# Shaping a nanobody against a helical face of the Rubisco small subunit

A glutamate projects from among the alanines and glutamines of a helix, placing a negative charge beside small nonpolar patches. This is the binding site on the target, a sequence from the cyanobacterial ribulose bisphosphate carboxylase small subunit that may represent just one domain. All structures and binding effects here are computed predictions, with no experimental measurement behind them.

Target sequence: MSTEAVAQVRQHLRLGHRVGLEYADPRRFKAGSWQSGPTLAATQEAEVLAQIEQFLAQHSGDYVRLLGIDPRAKLRQFEQVIQTPG

Starting nanobody: QVQLQESGGGLVQAGGSLRLSCAASGSISSARFMGWYRQAPGKQRELVAAILGGDITDYANSVKGRFTISRDNAANTVYLQMNSLKPEDTAVYYCNVLLKTPSGYYDFYWGQGTQVTVSS

The two are predicted to dock like this:
């Protein structure tokens, strides 16, 4: 996970946002089609980062994007691709 | 399968240094995450230092500039160099690593912990 992705996770957690993940294999990515991954329930920054790394490792053949979700508005505040297929 | 054993904890005066080691029984060269956590009595466990995605280090604000995480893949060991120790650093320190299991999934392996006590 990049330094920028870590900073985004930290920022969203400090704002009280939930962190979520979506993924797409290369065919789905080209079609603009994302599959839902988890919304991380952990409140501690360390646990969230560790869970994201576990997800990235399990999905090494996928594009993965990070979502920041404001629970009050139930709206996506942010989305960023944090992994491309290796 | 992989077992982790922490060592290097102990009693030290404020301002002192300790080096913690986390020895793995198997290879850690492919680890996707390596972390040092601490837990003080009555508090939640917190990440203090991590190596992410191979080479990116990250630190809790409370230890930044004082603690350094590193690894030696040939020795299958993760280290935490702790300098300028403060009484609030008193805790049990745990290491973990994220490795591929024999079934092909990635999972966390945890050590048993080592006590660090910093006297004022």
């Amino acid at each position: 996970m990049s330094t920028e992705a870590v900073a985004q996770v930290r920022q969203h957690l400090r704002l009280g946002h939930r962190v979520g993940l979506e993924y797409a294999d290369p065919r789905r990515f080209k079609a603009g089609s994302w599959q839902s991954g988890p919304t991380l329930a952990a409140t501690q920054e360390a646990e969230v980062l560790a869970q994201i790394e576990q997800f990235l490792a399990q999905h090494s053949g996928d594009y993965v994007r990070l979502l920041g979700i404001d629970p009050r508005a139930k709206l996506r505040q942010f989305e960023q691709v944090i992994q491309t297929p290796g | 399968q992989v077992q982790l054993q922490e060592s290097g904890g102990g009693l030290v005066q404020a301002g002192g240094s300790l080096r913690l080691s986390c020895a793995a029984s198997g290879s850690i060269s492919s680890a996707r995450f390596m972390g040092w956590y601490r837990q003080a009595p009555g508090k939640q466990r917190e990440l203090v230092a991590a190596i992410l995605g191979g080479d990116i280090t990250d630190y809790a604000n409370s230890v930044k500039g004082r603690f350094t995480i590193s690894r030696d893949n040939a020795a299958n060991t993760v280290y935490l160099q702790m300098n300028s120790l403060k009484p609030e650093d008193t805790a049990v320190y745990y290491c973990n690593v994220l490795l591929k299991t024999p079934s092909g999934y990635y999972d966390f392996y945890w050590g048993q912990g080592t006590q660090v006590t910093v006297s004022s």

Residues are numbered sequentially along each chain, not by an antibody scheme, and CDR1, CDR2 and CDR3 are the nanobody's variable loops. Each variant is built on the running best and compared with it, beginning with the starting nanobody.

## 1. L98W and Y106A

What happens when L98W enlarges one CDR3 side chain and Y106A shrinks another? The predicted effect is strongly negative, and the starting design remains the running best.

The binder's Leu98 rests against target Glu53 and Gln54. Its Tyr106 lies against target Ala57 and hydrogen-bonds through its backbone to Gln54 and Gln58. The variant has no reliably modelled binding position. Tryptophan may crowd the helix, and alanine gives up the ring's surface, but the paired changes cannot be judged separately.

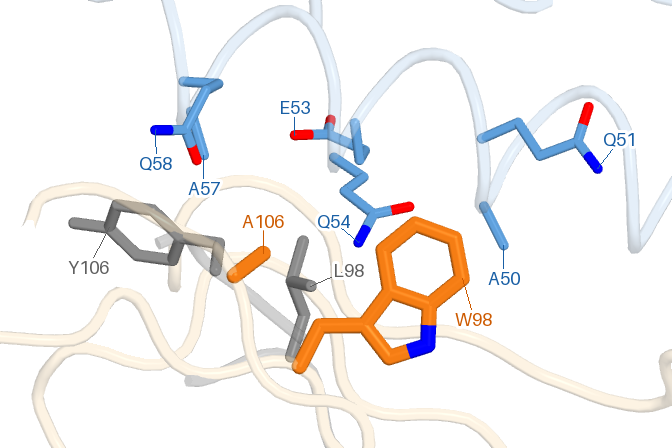
L98W and Y106A are laid onto the earlier pose near target Glu53, Gln54, Ala57 and Gln58, with old side chains gray, new ones orange and target residues blue. Here and below, any dashes link polar atoms that lie close in one sampled model; the description keeps to bonds found in a majority of the models.

## 2. M34L and F108Y

How does the binder fare with M34L in CDR1 and F108Y in CDR3? The modelled interface deteriorates sharply, so the pair is dropped.

The binder's Met34 has no lasting contact with the target, while Phe108 covers target Ala50 and Gln54. Both replacements are conservative, yet the complex can no longer be predicted with confidence. The original contacts do not explain so large a loss.

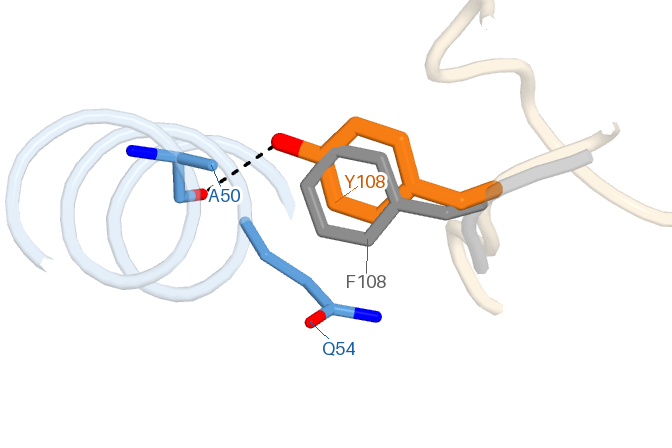
F108Y is shown beside target Ala50 and Gln54.

## 3. L52F and Y106R

What follows from combining L52F in CDR2 with Y106R in CDR3? The pair is expected to reduce affinity greatly and is not kept.

The binder's Leu52 sits against target Glu53, and Tyr106 against Ala57. Phenylalanine needs more room than leucine, while arginine trades a flat ring for a flexible, charged chain. No dependable pose emerges, and this variant alone cannot show which change matters.

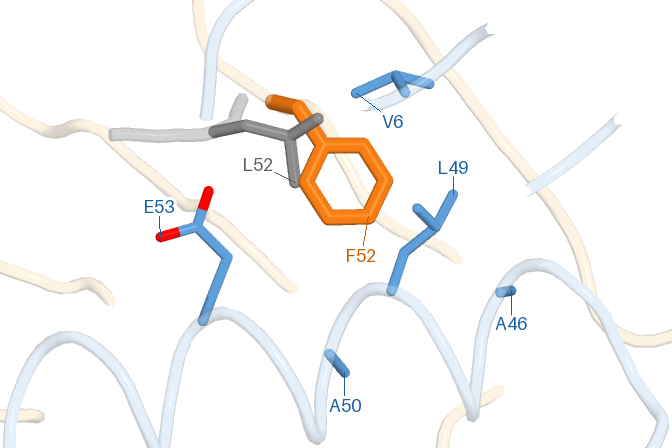
L52F appears with target Val6, Ala46, Leu49, Ala50 and Glu53.

## 4. L98G and Y105S

How do two smaller CDR3 residues, L98G and Y105S, affect the design? The predicted effect is large and negative, leaving the running best unchanged.

Glycine removes the binder side chain that meets target Glu53 and Gln54, and serine removes the ring that meets Gln58. The nanobody's placement becomes uncertain. Trimming both at once may leave this loop with too little support, although neither change is isolated.

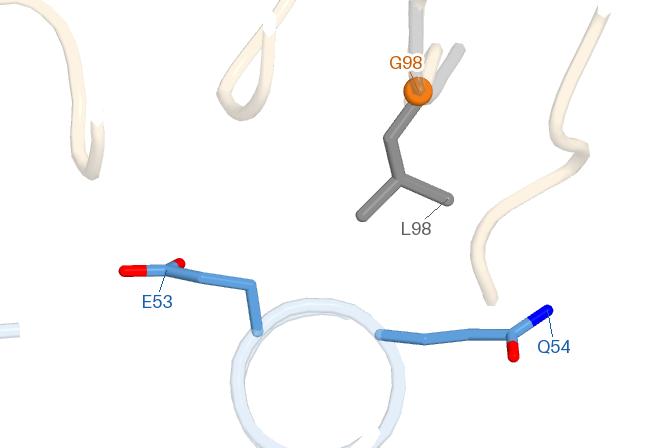
L98G is laid onto the earlier pose next to target Glu53 and Gln54.

## 5. G104R and F108D

What comes of adding charges to CDR3 through G104R and F108D? The modelled interface deteriorates severely, and both changes are discarded.

The binder's Gly104 makes no consistent target contact, but Phe108 lies over target Ala50 and Gln54. No trustworthy arrangement is found for the variant. Aspartate is plausibly a poor cover for an alanine methyl group, since burying a charge is costly. Replacing glycine could also restrict the loop's shape.

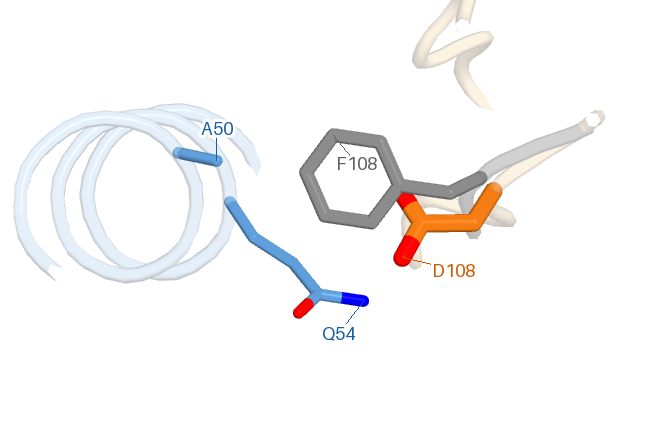
F108D is overlaid on the earlier pose beside target Ala50 and Gln54.

## 6. Y106R

What does Y106R do on its own? It is expected to reduce affinity sharply, so tyrosine stays.

Again the binding position is unresolved. Arginine could in principle keep the backbone hydrogen bonds to target Gln54 and Gln58, which suggests that the binder's ring matters, either by covering Ala57 or by shaping CDR3. This change is enough to account for variant 3, leaving the effect of L52F unknown.

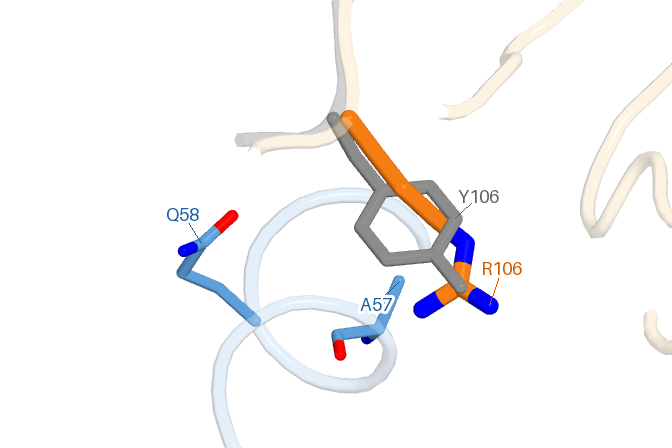
Y106R is placed on the earlier pose with target Ala57 and Gln58.

## 7. R32S and Y105F

How does the design respond to R32S in CDR1 with Y105F in CDR3? The predicted effect is heavily negative, and neither is carried forward.

The binder's Arg32 reaches target Ala57, and Tyr105 meets Gln58. Serine loses arginine's length and charge, whereas phenylalanine loses only a hydroxyl. The variant cannot be placed reliably. R32S is the more drastic substitution, but that does not prove it responsible.

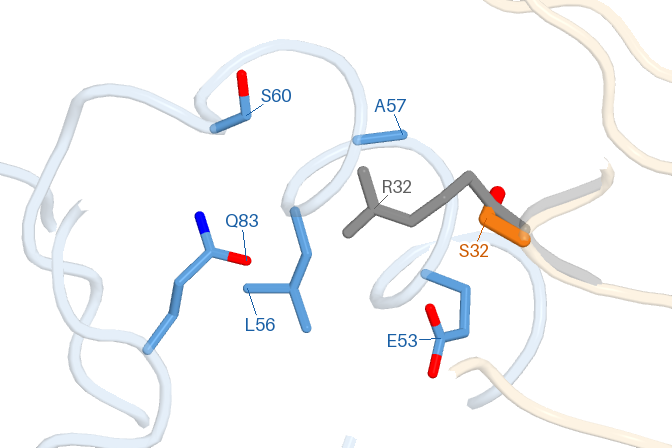
R32S is overlaid on the earlier pose near target Glu53, Leu56, Ala57, Ser60 and Gln83.

## 8. F108Y

What is the effect of F108Y alone? Predicted affinity is essentially unchanged, and the running best keeps phenylalanine.

The binder's ring stays against target Gln54, and its new hydroxyl hydrogen-bonds to the backbone of Ala50. Binder Arg32 gains a salt bridge with Glu53 and contact with Leu56, while binder Asp58 reaches Ala46. In exchange, binder Phe33, Leu98 and Tyr105 lose contact with Glu53, Gln54 and Gln58, respectively. Gains and losses appear to cancel, and F108Y alone does not explain variant 2.

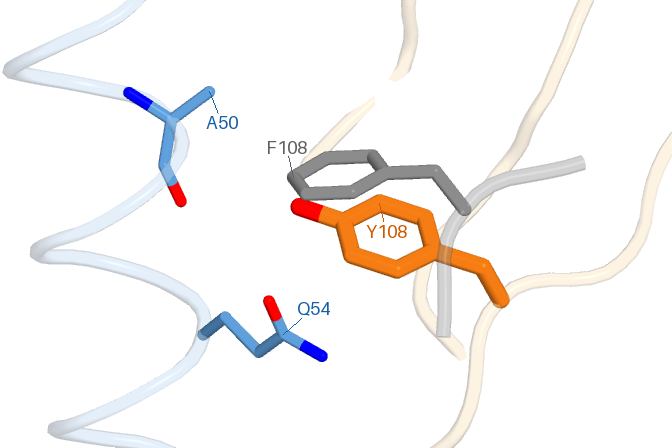
F108Y is drawn with target Ala50 and Gln54.

## 9. Y59D

How much does Y59D in CDR2 matter? The predicted effect is neutral, and the change is not adopted.

The backbone of binder Tyr59 hydrogen-bonds to target Arg10. Aspartate might seem a natural partner for that arginine, but it forms no persistent target contact. Losing the bond costs little, suggesting that it is peripheral.

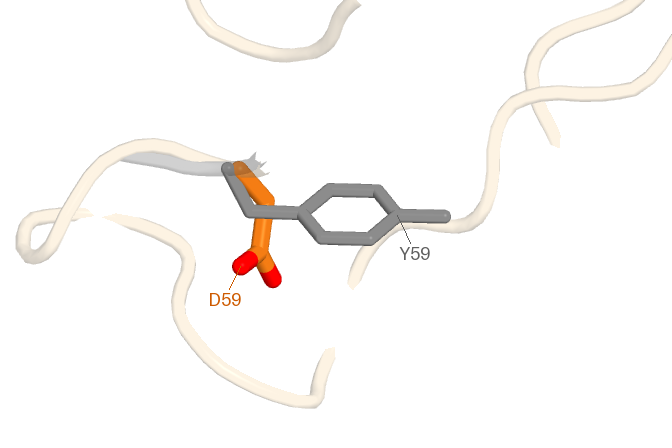
Y59D is shown with the old binder laid onto the new pose and no target residue near enough to draw.

## 10. D107P

What happens when D107P puts proline into CDR3? The modelled interface improves, and this variant becomes the running best.

Old and new binder residues alike only graze target Gln54, and binder Tyr105 loses its contact with Gln58. The contacts therefore do not explain the gain. Proline may steady a useful loop shape in this particular sequence.

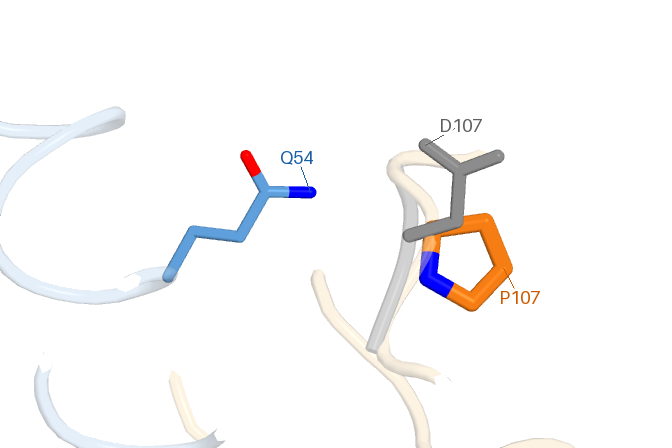
D107P is shown near target Gln54.

## 11. R32V and P107I

How do the branched residues of R32V and P107I fare? They are expected to reduce affinity substantially, so Arg32 and Pro107 remain.

Binder Arg32 touches target Ala57, while Pro107 only brushes Gln54. With both replaced, the pose is unreliable. As in variant 7, a short residue at binder position 32 accompanies a large loss, hinting that reach or charge matters, though again a second change is present.

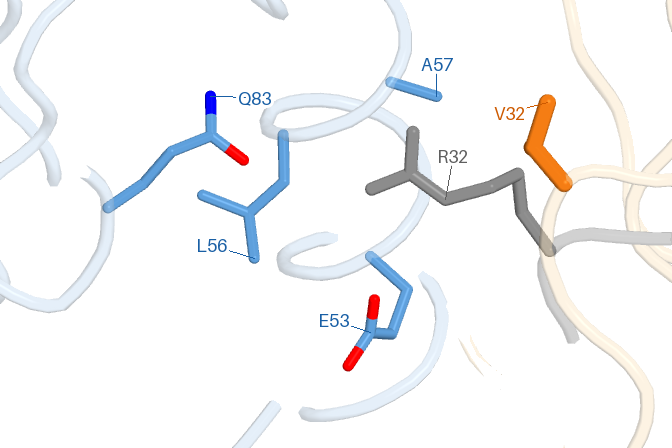
R32V appears with target Glu53, Leu56, Ala57 and Gln83.

## 12. L98F and P107S

What do L98F and P107S do together in CDR3? The modelled interface deteriorates markedly, and the running best stands.

Phenylalanine adds bulk at binder position 98, close to the target helix, and serine loosens position 107, which hardly meets Gln54. No convincing complex results. Together with variant 1, this suggests little room for an aromatic ring at 98, although neither variant tests that alone.

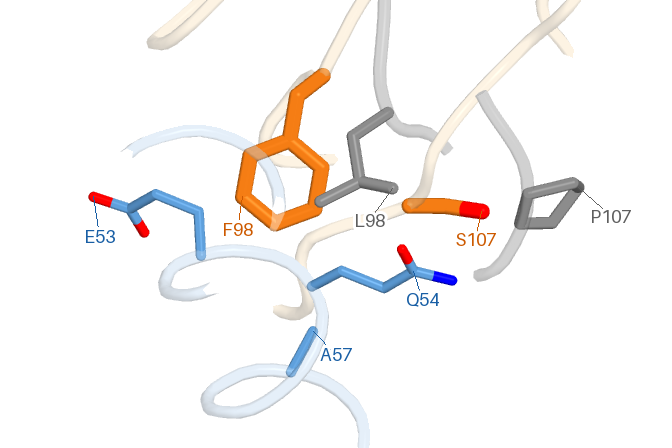
L98F and P107S are shown with target Glu53, Gln54 and Ala57.

## 13. G53S and D58T

What follows when G53S and D58T introduce hydroxyl groups into CDR2? The predicted effect is positive, and both join Pro107 in the running best.

Binder Gly53 uses its backbone to hydrogen-bond with target Met1 and Glu53. Serine keeps the backbone bond to Glu53, adds a side-chain bond to it, and bonds to the backbone of Met1. Binder position 58 trades a salt bridge with target Arg10 for a hydrogen bond to Glu45 and contact with Ala46 and Leu49. Threonine's hydroxyl and methyl groups seem suited to that mixed surface.

The pose also shifts. Binder Arg32 forms a salt bridge with target Glu53, lies against Leu56 and hydrogen-bonds to its backbone. Binder Arg45 loses a salt bridge with Glu47, and Tyr106 loses its bond to Gln54 and its packing with Gln58. The gain belongs to the pair and this rearrangement together.

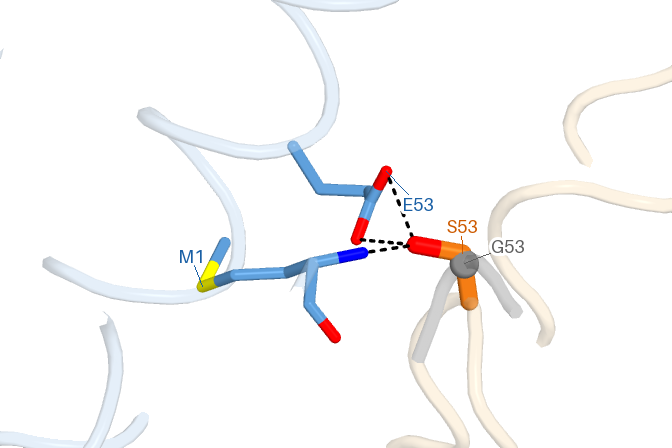
G53S is drawn beside target Met1 and Glu53.

## 14. S30G and D55G

How does the binder take two glycines, S30G in CDR1 and D55G in CDR2? Little change in affinity is expected, and the pair is not retained.

Neither binder position engages the target consistently, before or after. Binder Leu52 loses contact with target Met1 at little apparent cost. These two side chains seem to contribute little to the interface.

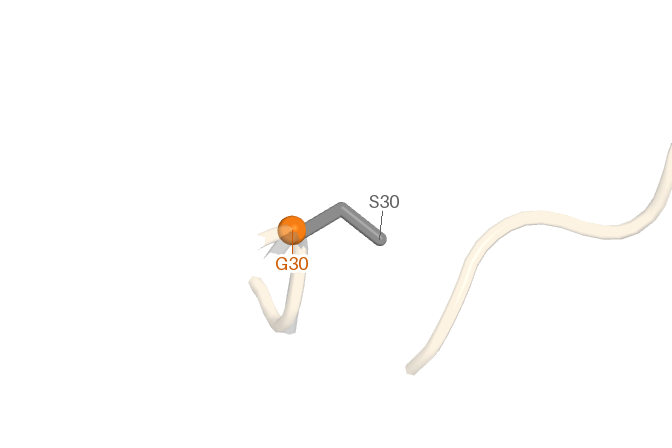
S30G is shown with no target residue within drawing distance.

## 15. S53G and T58R

What results from S53G and T58R in CDR2? The predicted effect is strongly negative, so serine and threonine stay.

Binder Gly53 only skims target Met1 and Glu53, giving up serine's hydrogen bonds. Binder Arg58 makes a salt bridge with Glu45, but loses threonine's contacts with Ala46 and Leu49 and approaches the positive Arg10.

The pose moves, and binder Arg32 loses its hold on target Leu56 and Gln83. CDR3 regains contacts with Ala50, Glu53 and Gln54, evidently too little to compensate. Lost hydrogen bonds and charge repulsion may both contribute.

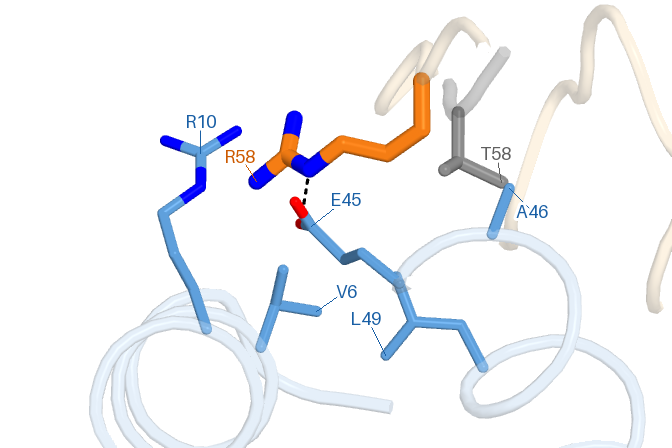
T58R is shown among target Val6, Arg10, Glu45, Ala46 and Leu49.

## 16. L98G and P107D

How does CDR3 respond to L98G with P107D? The pair is expected to enhance affinity, and the variant becomes the running best.

In the current pose, binder Leu98 meets target Ala57, a contact that glycine gives up. Position 107, back to its original aspartate, stays clear of the target as proline did. The gains arise elsewhere: binder Phe108 reaches Ala57, Arg32 settles against Glu53, and Ile56 meets Met1.

Removing leucine may let its neighbours approach more closely, though the changes are not separated. L98G also appears in variant 4, with Y105S and a different CDR2, so its effect may depend on its surroundings.

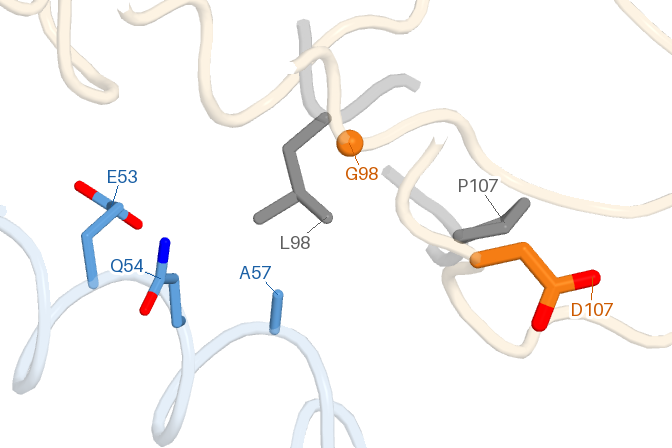
L98G and P107D appear with target Glu53, Gln54 and Ala57.

## 17. I56P and T58S

What happens with I56P and T58S in CDR2? The modelled interface deteriorates greatly, and both changes are dropped.

Binder Ile56 nestles against target Met1, Ser2, Thr3 and Val6, whereas proline only grazes Met1. Serine at binder position 58 keeps contact with Ala46 but loses Leu49, consistent with its missing methyl group.

Binder Ser53 gains a backbone bond with Met1, but Arg32 loses packing with Glu53, Leu52 leaves Met1, and Leu47 loses a backbone bond to Glu47. Reduced nonpolar contact is a likely cause, perhaps compounded by proline distorting the loop.

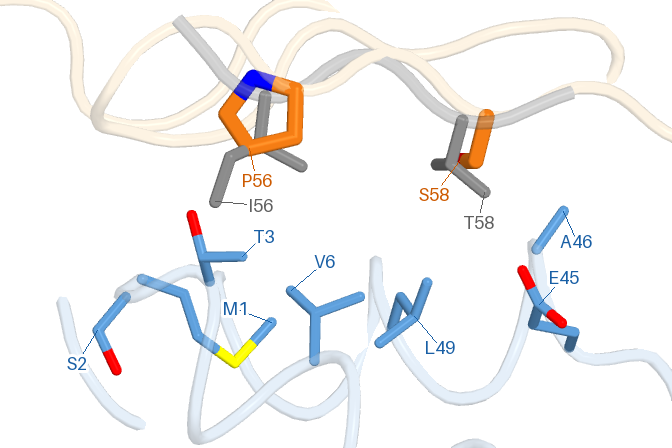
I56P and T58S are drawn with target Met1, Ser2, Thr3, Val6, Ala46 and Leu49.

## 18. M34L

What does M34L in CDR1 do alone? The modelled interface is about as good as before, and methionine is kept.

Neither residue at binder position 34 makes regular contact with the target. Both changes from variant 2 are thus tolerated singly, although in different backgrounds, and that pair's large loss remains unexplained.

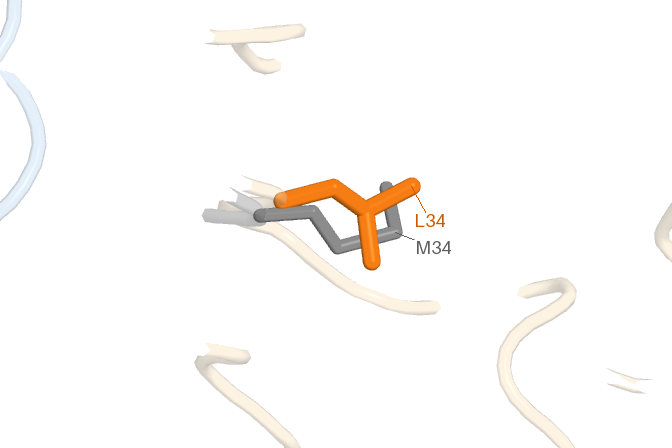
M34L is shown with no target residue close enough to include.

## 19. F33T and F108H

How does the design fare with F33T in CDR1 and F108H in CDR3? A large reduction in affinity is expected, and the running best is unchanged.

Binder Phe33 covers target Ala50, Glu53 and Gln54, while Phe108 covers Gln54 and Ala57. With smaller, more polar replacements, no reliable pose remains. Broad rings probably suit these alanines and the carbon chains of the adjoining polar residues, though each ring's share is unknown.

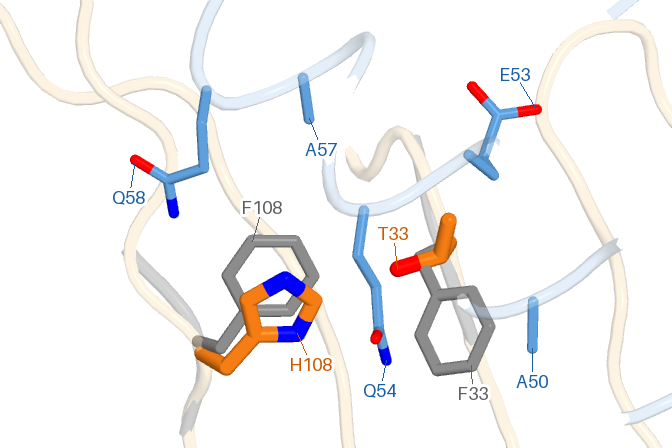
F33T and F108H are laid onto the earlier pose with target Ala50, Glu53, Gln54, Ala57 and Gln58.

## The resulting design

Variant 16 is the best overall. It differs from the start by G53S, D58T and L98G, since D107P has been reversed. Its interface is confidently modelled and is predicted to be far better than the starting one.

Final nanobody: QVQLQESGGGLVQAGGSLRLSCAASGSISSARFMGWYRQAPGKQRELVAAILSGDITTYANSVKGRFTISRDNAANTVYLQMNSLKPEDTAVYYCNVGLKTPSGYYDFYWGQGTQVTVSS

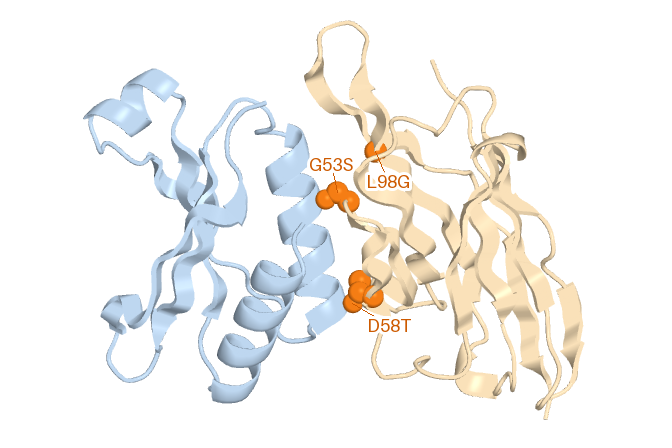
The final complex has the target in pale blue, the binder in pale orange and the side chains that differ from the start as orange spheres.

## What this target wants from a binder

The predictions favor surrounding target Glu53 with complementary groups. Binder Arg32 supplies a long, positive side chain that also hydrogen-bonds to Gln83 and the backbone of Leu56. Binder Ser53 supplies a small hydrogen-bond donor, and Leu52 lies alongside.

They also favor aromatic rings at binder positions 33, 106 and 108, covering the helix around target Ala50, Gln54 and Ala57. Tyrosine is tolerated at 108 in the starting design. Branched side chains suit the neighbouring surface, with binder Ile56 against the target's N-terminus and Thr58 against Ala46 and Leu49. In the framework, Tyr37 hydrogen-bonds to target Gln54, and Leu47 meets Ala46 and Glu47. In this setting, binder position 98 needs no side chain.

The clearest change to avoid is arginine at binder position 106. Paired changes also argue, less directly, against shortening Arg32, putting a ring at 98, placing small polar residues at 33 or 108, putting proline at 56, or replacing Thr58 with serine or arginine. A new salt bridge or hydrogen bond is not enough in itself: the predictions favor designs that keep close packing along the helix while satisfying its glutamate.